Side-chain swaps in a nanobody against a Hyphomonadaceae DUF1993 protein

The starting design is a 112-residue nanobody (VHH) that the model cannot place with any confidence on its target, a DUF1993 domain-containing protein from Hyphomonadaceae. Every structure and binding outcome here is a computer prediction, not a measurement.

Target sequence: MTTPIYKSTVGVMIRQAEALQAIVAKGCEHLGGDADAFINERLTEDMLPFSFQIRAVCNSAWGNIEAIRAGQAGPPPDMEISTYAQLEALLAETIDNLKSITPEEIDGLLDKDLIFVLGDFKIPFKGLGFLTSFALPNFYFHVTTAYNLLRRKGVELGKRDFLGAMDMNMG

Starting nanobody: EVQLVESGGGLVQAGGSLRLSCVASGINADYSIRAWYRQPPGNERDWVATIFMTITQPADSVKGRFTVSRDNAKNTLYLQMNSLEPEDTATYYCWDYTMKIWGQGTLVTVSS

Folding the sequences together gives this model.
Amino acid sequence: MTTPIYKSTVGVMIRQAEALQAIVAKGCEHLGGDADAFINERLTEDMLPFSFQIRAVCNSAWGNIEAIRAGQAGPPPDMEISTYAQLEALLAETIDNLKSITPEEIDGLLDKDLIFVLGDFKIPFKGLGFLTSFALPNFYFHVTTAYNLLRRKGVELGKRDFLGAMDMNMG
Amino acid sequence: EVQLVESGGGLVQAGGSLRLSCVASGINADYSIRAWYRQPPGNERDWVATIFMTITQPADSVKGRFTVSRDNAKNTLYLQMNSLEPEDTATYYCWDYTMKIWGQGTLVTVSS
Repeated sequence: MTTPIYKSTVGVMIRQAEALQAIVAKGCEHLGGDADAFINERLTEDMLPFSFQIRAVCNSAWGNIEAIRAGQAGPPPDMEISTYAQLEALLAETIDNLKSITPEEIDGLLDKDLIFVLGDFKIPFKGLGFLTSFALPNFYFHVTTAYNLLRRKGVELGKRDFLGAMDMNMG
Repeated sequence: EVQLVESGGGLVQAGGSLRLSCVASGINADYSIRAWYRQPPGNERDWVATIFMTITQPADSVKGRFTVSRDNAKNTLYLQMNSLEPEDTATYYCWDYTMKIWGQGTLVTVSS
């Protein structure tokens, strides 16, 4: 069973994360022995590397749900990542965790108070406003950045890969 | 290479004003979250103000006197300090939350 808000938040994140998982797998196949070095590549010098893009996707998805539950959000936690396979595992774990969330749980989070904290800097949110105006846009930003890094590297990717399994009404 | 360089510190009399600059290299200001901190002599670093996108937030102790702003074209963060008091004497540091780096600091001395 699903609800409009679940479908528009968790459902979207699961579908998009699964599309990204397939994209990342194509990346692994293309890069071969260069895959582990690739995780340090950046789209521009002032953007964080591919490894961070995947971590940020996962934090923006599963981490955001945990943050609303806890009443506090922040940047992705530090992680020691040295291999492409570790990023694949993190993404797979994130997808599994997102699938454990029920529509009822999301409904219960929409009106919860939370604070985004970065050192002494704090921004208050409600769960709904956080998900729709921060978490989802940030999630897509990092998914797109990861996609573009791989595409620039020569991985055979197109819009079909990015869109993945669209939620169509084919009757 | 990513680095932050502060400037604009100096000696000023109480009631005066100073404008500090923090020039970033290797970081695009549009996506940076940056802050000013200060370290009074013999004390811990205290938060002064943060800018995140279009949101600025000064610490209560400087609210109304200090204003943080930025010029993205010059990749520069500013701290406008007005109505300075001897208690504002400190080394002022620029901090980037994303890259987790500090600048070298610029000394501000406010004399009575």

Numbering runs sequentially along each chain, without an antibody scheme. Each round makes one or more swaps in the incumbent, the best design so far.

Round 1 is p.Tyr97Glu in CDR3. Without a reliable pose, the tyrosine has no assignable partners. For predicted binding to the target, the swap is harmful. The variant cannot be placed either, so it is only a guess that a negative charge suits this position less than an aromatic ring.

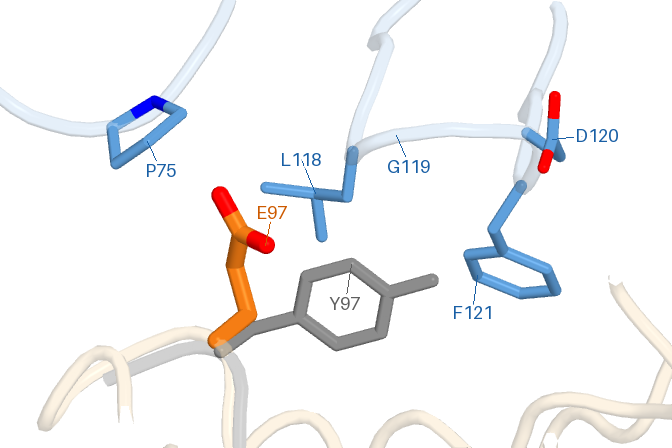
The p.Tyr97Glu swap, with the old side chain gray, the new one orange and target residues, including Leu118, Gly119 and Asp120, blue. Throughout, dashed lines are the polar contacts of just the one model drawn; the text goes by what most predictions agree on, which may be fewer bonds.

Round 2 is p.Tyr31Asp + p.Thr50Val + p.Phe52Leu + p.Tyr97Asn, spread across all three CDRs, again with no known contacts. With these swaps, the binder is predicted to bind less avidly. The pose remains unresolved. Removing three aromatic rings could cost useful surface, but no single swap can be blamed.

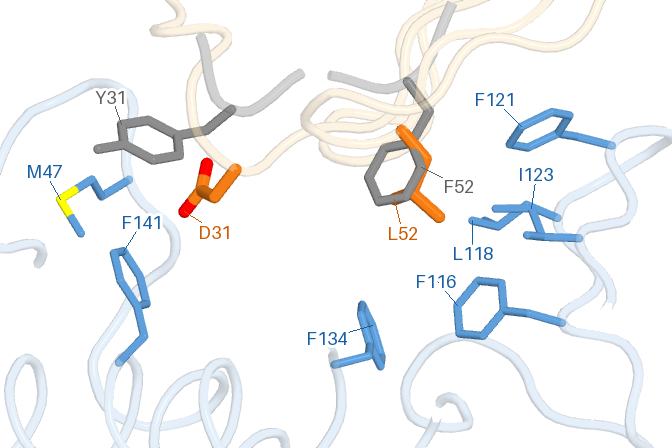
The p.Phe52Leu and p.Tyr31Asp swaps, with target residues including Met47, Phe116, Phe121 and Phe134.

Round 3 is p.Phe52Tyr + p.Thr56Ala + p.Met99Phe, in CDR2 and CDR3 of the still unplaced starting design. Per the model, binding moves downward. No trustworthy pose emerges to explain why.

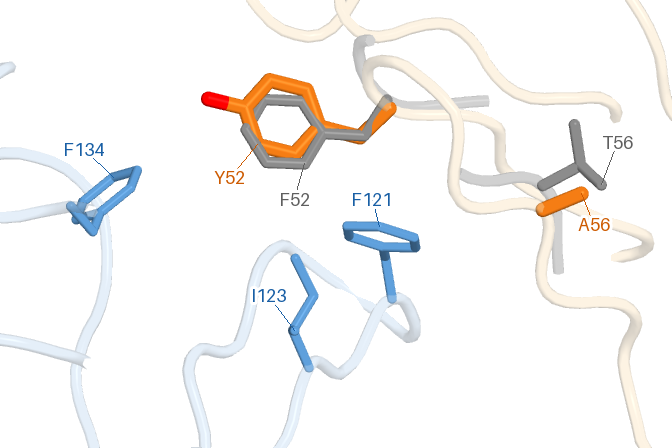
The p.Phe52Tyr and p.Thr56Ala swaps, with target Phe121, Ile123 and Phe134.

Round 4 is p.Tyr97Trp, returning to the CDR3 tyrosine whose partners are unknown. Introduced into the incumbent, it produces a predicted gain in binding and is carried forward. The nanobody now has a credible pose, with its Trp97 lying against target Leu118 and Gly119. Glycine leaves the backbone exposed, and the broad indole probably covers that flat spot and the adjoining leucine better than tyrosine, glutamate or asparagine can.

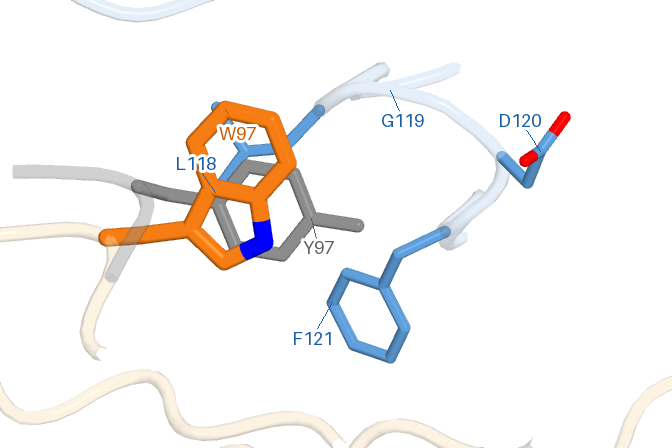
The p.Tyr97Trp swap, with target Leu118, Gly119, Asp120 and Phe121.

Round 5 is p.Asp30Leu, at a CDR1 aspartate with no consistent target contact. Of the two designs, the better predicted binder is the incumbent. The variant loses its reliable pose, which the contacts do not explain.

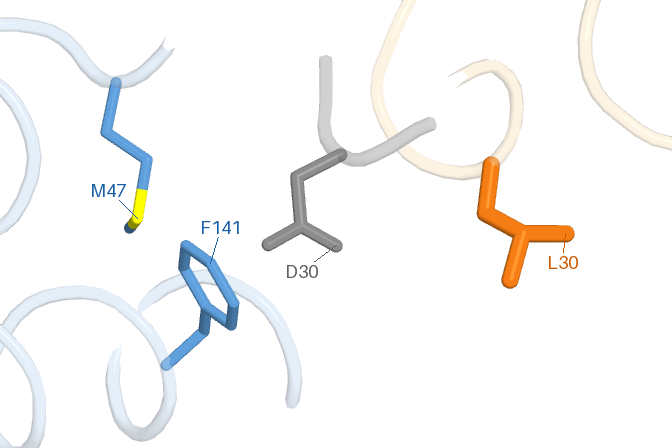
The p.Asp30Leu variant laid onto the earlier design's pose, with target Met47 and Phe141.

Round 6 is p.Ile33Pro in CDR1, where the isoleucine rests against target Leu118. For modelled binding, the swap is beneficial, and it joins Trp97 in the incumbent. Proline keeps the Leu118 contact. Binder Asn28 trades a backbone hydrogen bond to target Asp46 for a side-chain bond and packing, binder Phe52 exchanges target Ile123 for Phe116, and binder Glu1 loses a backbone hydrogen bond to target Glu45. Proline restricts the backbone, so it may help by setting the loop's shape.

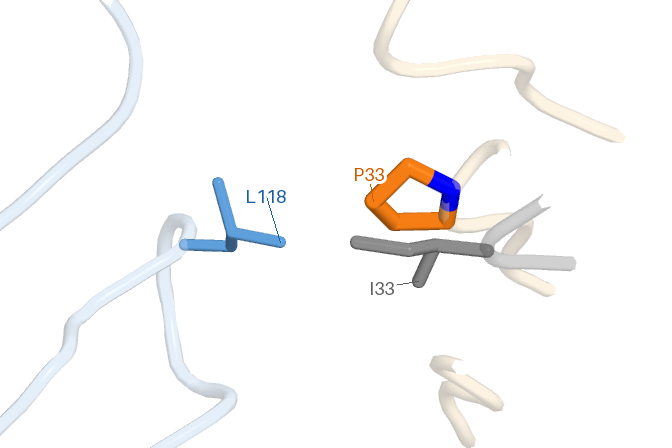
The p.Ile33Pro swap, with target Leu118.

Round 7 is p.Phe52Trp in CDR2, where the phenylalanine nestles among target Phe116, Phe121 and Phe134. With this swap, the binder is expected to bind much as before, so the incumbent stays. Tryptophan keeps those partners and adds target Ile123. Elsewhere, binder Glu1 and Asn28 revert to their earlier backbone bonds, and binder Met99 meets target Asp46. The hydrophobic patch seems to have room for a larger ring without rewarding it.

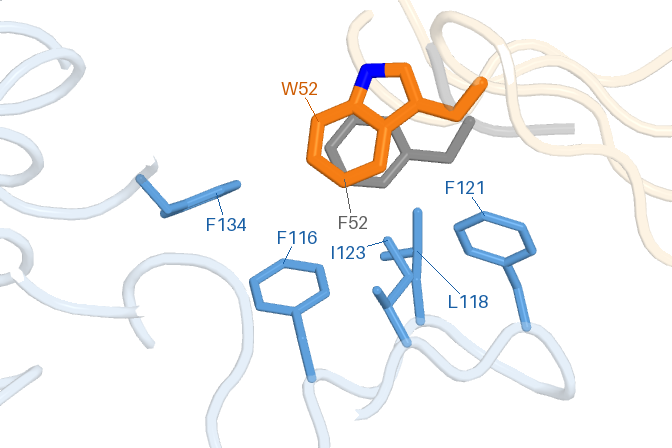
The p.Phe52Trp swap, with target Phe116, Leu118, Phe121, Ile123 and Phe134.

Round 8 is p.Asp30Leu + p.Phe52Trp + p.Met99Phe. In the incumbent, Asp30 has no regular partner, Phe52 sits in the target's phenylalanine cluster and Met99 grazes target Leu48. Per the model, binding moves downward. Binder Leu30 finds no lasting contact, Trp52 again adds target Ile123, and Phe99 leans on target Asp46, which binder Asn28 now holds only by a backbone bond. Round 5 makes Leu30 a suspect, but the combination could equally be responsible.

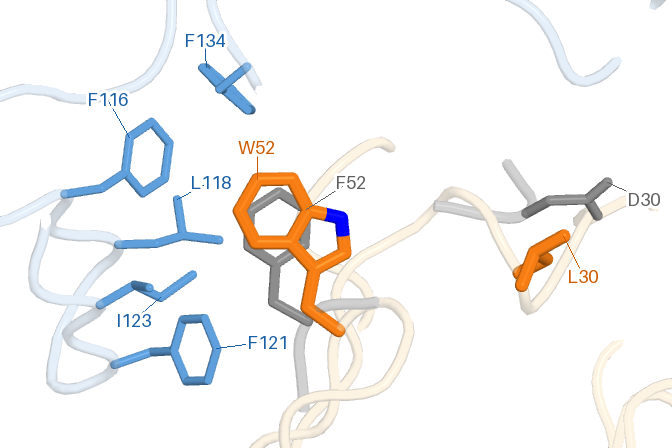
The p.Phe52Trp and p.Asp30Leu swaps, with target residues including Phe116, Phe121, Ile123 and Phe134.

Round 9 is p.Met99Phe alone, replacing the methionine that brushes target Leu48. Introduced into the incumbent, it produces essentially no net change in predicted binding and is not kept. The ring settles against target Asp46, but binder Asn28 falls back to a backbone bond there, and binder Phe52 loses target Phe116. The gains and losses plausibly cancel.

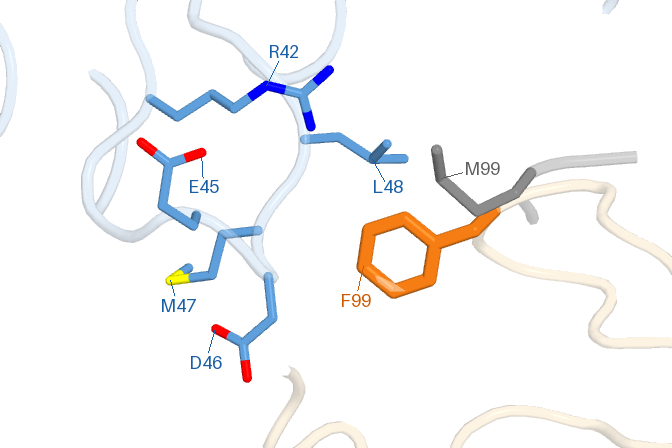
The p.Met99Phe swap, with target residues including Glu45, Asp46 and Leu48.

Round 10 is p.Ile55Trp in CDR2, where the isoleucine fits against target Phe121 and Ile123. Between incumbent and variant, the model favors the incumbent. Tryptophan only skims Phe121, binder Phe52 slips from target Phe116 to Ile123, and binder Asn28 again switches to its backbone bond. The indole is probably too bulky to sit where the compact isoleucine does.

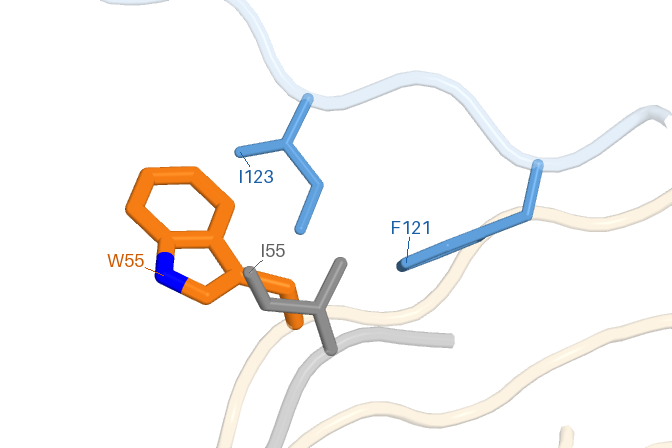
The p.Ile55Trp swap, with target Phe121 and Ile123.

Round 11 is p.Ile27Tyr, at a CDR1 residue that only just reaches target Asp46. For computed binding, the swap is harmful. Tyrosine makes fuller contact with Asp46 and nothing else changes, so the contacts do not account for the loss.

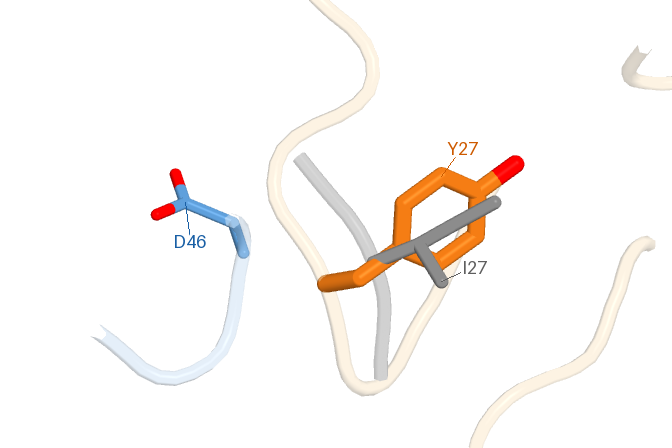
The p.Ile27Tyr swap, with target Asp46.

Round 12 is p.Phe52Met, replacing the ring that meets target Phe116, Phe121 and Phe134. With methionine, the binder is expected to bind about as before, and Phe52 stays. The pose shifts and Met52 retains only Phe121, while binder Val2 picks up target Glu45 and binder Asn28 returns to its backbone bond. A flexible hydrophobic side chain appears adequate here, perhaps because the new pose compensates.

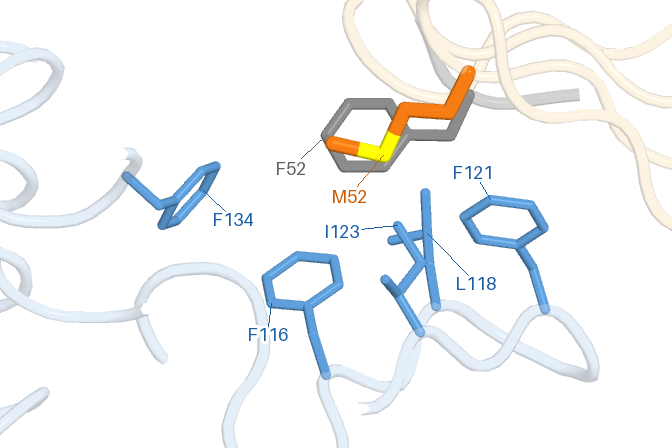
The p.Phe52Met swap, with target residues including Phe116, Phe121 and Phe134.

Round 13 is p.Gln57Tyr in CDR2. The glutamine lies along target Phe121 and hydrogen bonds to the backbone of target Lys122. Per the model, binding moves sharply downward, and the nanobody can no longer be placed reliably. A bond to the backbone of a strand demands a particular distance and angle, which the slim amide probably meets and the larger, stiffer tyrosine cannot.

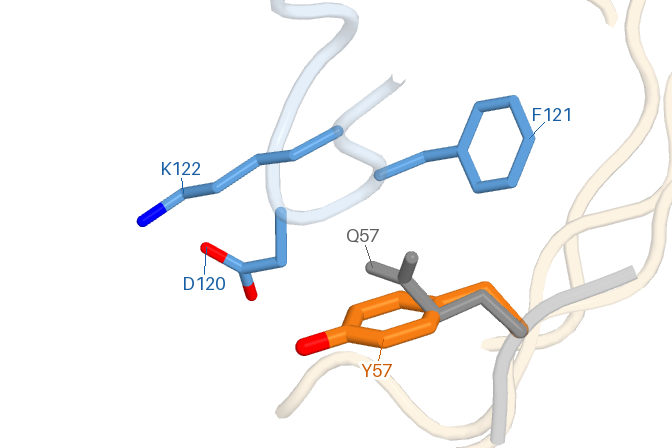
The p.Gln57Tyr swap, with target Asp120, Phe121 and Lys122.

Round 14 is p.Asp30Leu + p.Met53Leu + p.Thr54Asp + p.Met99Phe. The first three residues have no persistent target contact, and Met99 grazes target Leu48. Introduced into the incumbent, the set produces a predicted gain in binding, and all four swaps are kept. Binder Leu53 lightly touches target Phe134, while Leu30 and Asp54 have no stable partners. Binder Phe99 and Ile27 press against target Asp46 as binder Asn28 loses its hydrogen bond and packing there.

Since Leu30 alone is unfavorable in an earlier design and Phe99 alone is neutral, the CDR2 pair may contribute, though neither of its swaps is tested separately. A swap that loses in one setting can still be part of a winning combination.

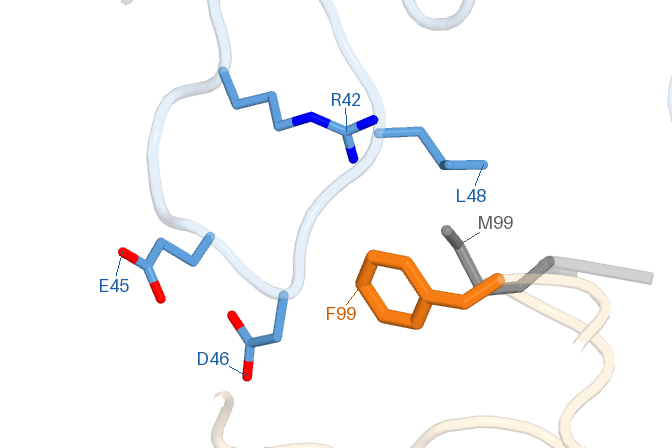
The p.Met99Phe swap, with target Arg42, Glu45, Asp46 and Leu48.

Round 15 is p.Asn28Ile + p.Thr98Ile + p.Phe99Leu. In the incumbent, Asn28 skims target Asp46, Thr98 rests on target Leu48 and Phe99 lies against Asp46. Of the two designs, the better predicted binder is the variant, which becomes the incumbent. Binder Ile28 still only skims Asp46, Ile98 keeps the Leu48 contact and Leu99 has no consistent partner. Isoleucine may match a leucine better than polar threonine does, and lifting a ring off an aspartate may cost little, but the credit belongs to the set.

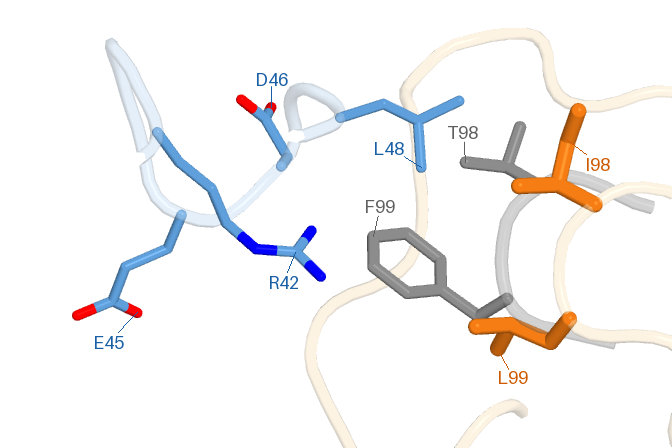
The p.Phe99Leu and p.Thr98Ile swaps, with target Arg42, Glu45, Asp46 and Leu48.

That variant is the best design overall. Relative to the start, it carries p.Asn28Ile + p.Asp30Leu + p.Ile33Pro + p.Met53Leu + p.Thr54Asp + p.Tyr97Trp + p.Thr98Ile + p.Met99Leu. Its predicted binding is far better, although confidence in the modelled interface is only moderate.

Final nanobody: EVQLVESGGGLVQAGGSLRLSCVASGIIALYSPRAWYRQPPGNERDWVATIFLDITQPADSVKGRFTVSRDNAKNTLYLQMNSLEPEDTATYYCWDWILKIWGQGTLVTVSS

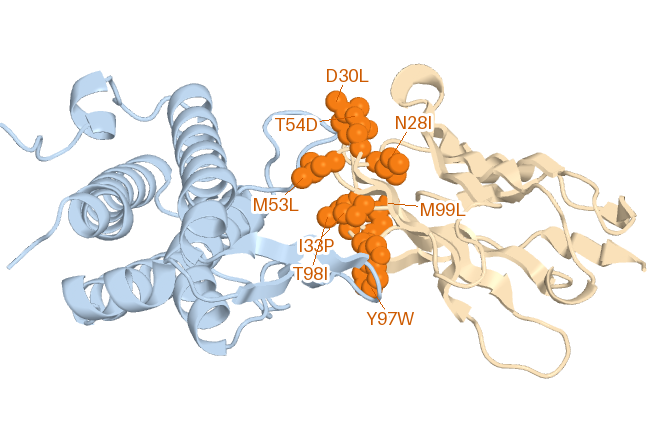
The whole final complex, with the target pale blue, the binder pale orange and side chains that differ from the start as orange spheres.

The predictions favor a binder that covers the target's largely hydrophobic strands and connecting loop from Phe116 to Ile123. The best-supported choices are tryptophan at binder position 97, over target Leu118 and Gly119, and proline at 33, also against Leu118, since each helps as a single swap. Binder Thr50, Phe52, Ile55 and Gln57 gather around target Phe121. Position 57 favors glutamine, with its bond to the target Lys122 backbone, and 55 favors a compact hydrophobic side chain. Position 52 accepts phenylalanine, tryptophan or methionine about equally.

Around that core, binder Ile27 meets target Glu45 and Asp46, binder Ile98 meets target Leu48, the binder's framework Trp47 lies against target Asp120, and binder Lys100 forms a salt bridge with target Asp78. The last two are never varied, so their worth is untested. The predictions argue against glutamate at binder position 97, tryptophan at 55, and tyrosine at 27 or especially 57. They also give little reason to enlarge a side chain just to add contact, since that brings no modelled gain at 27, 52 or 99.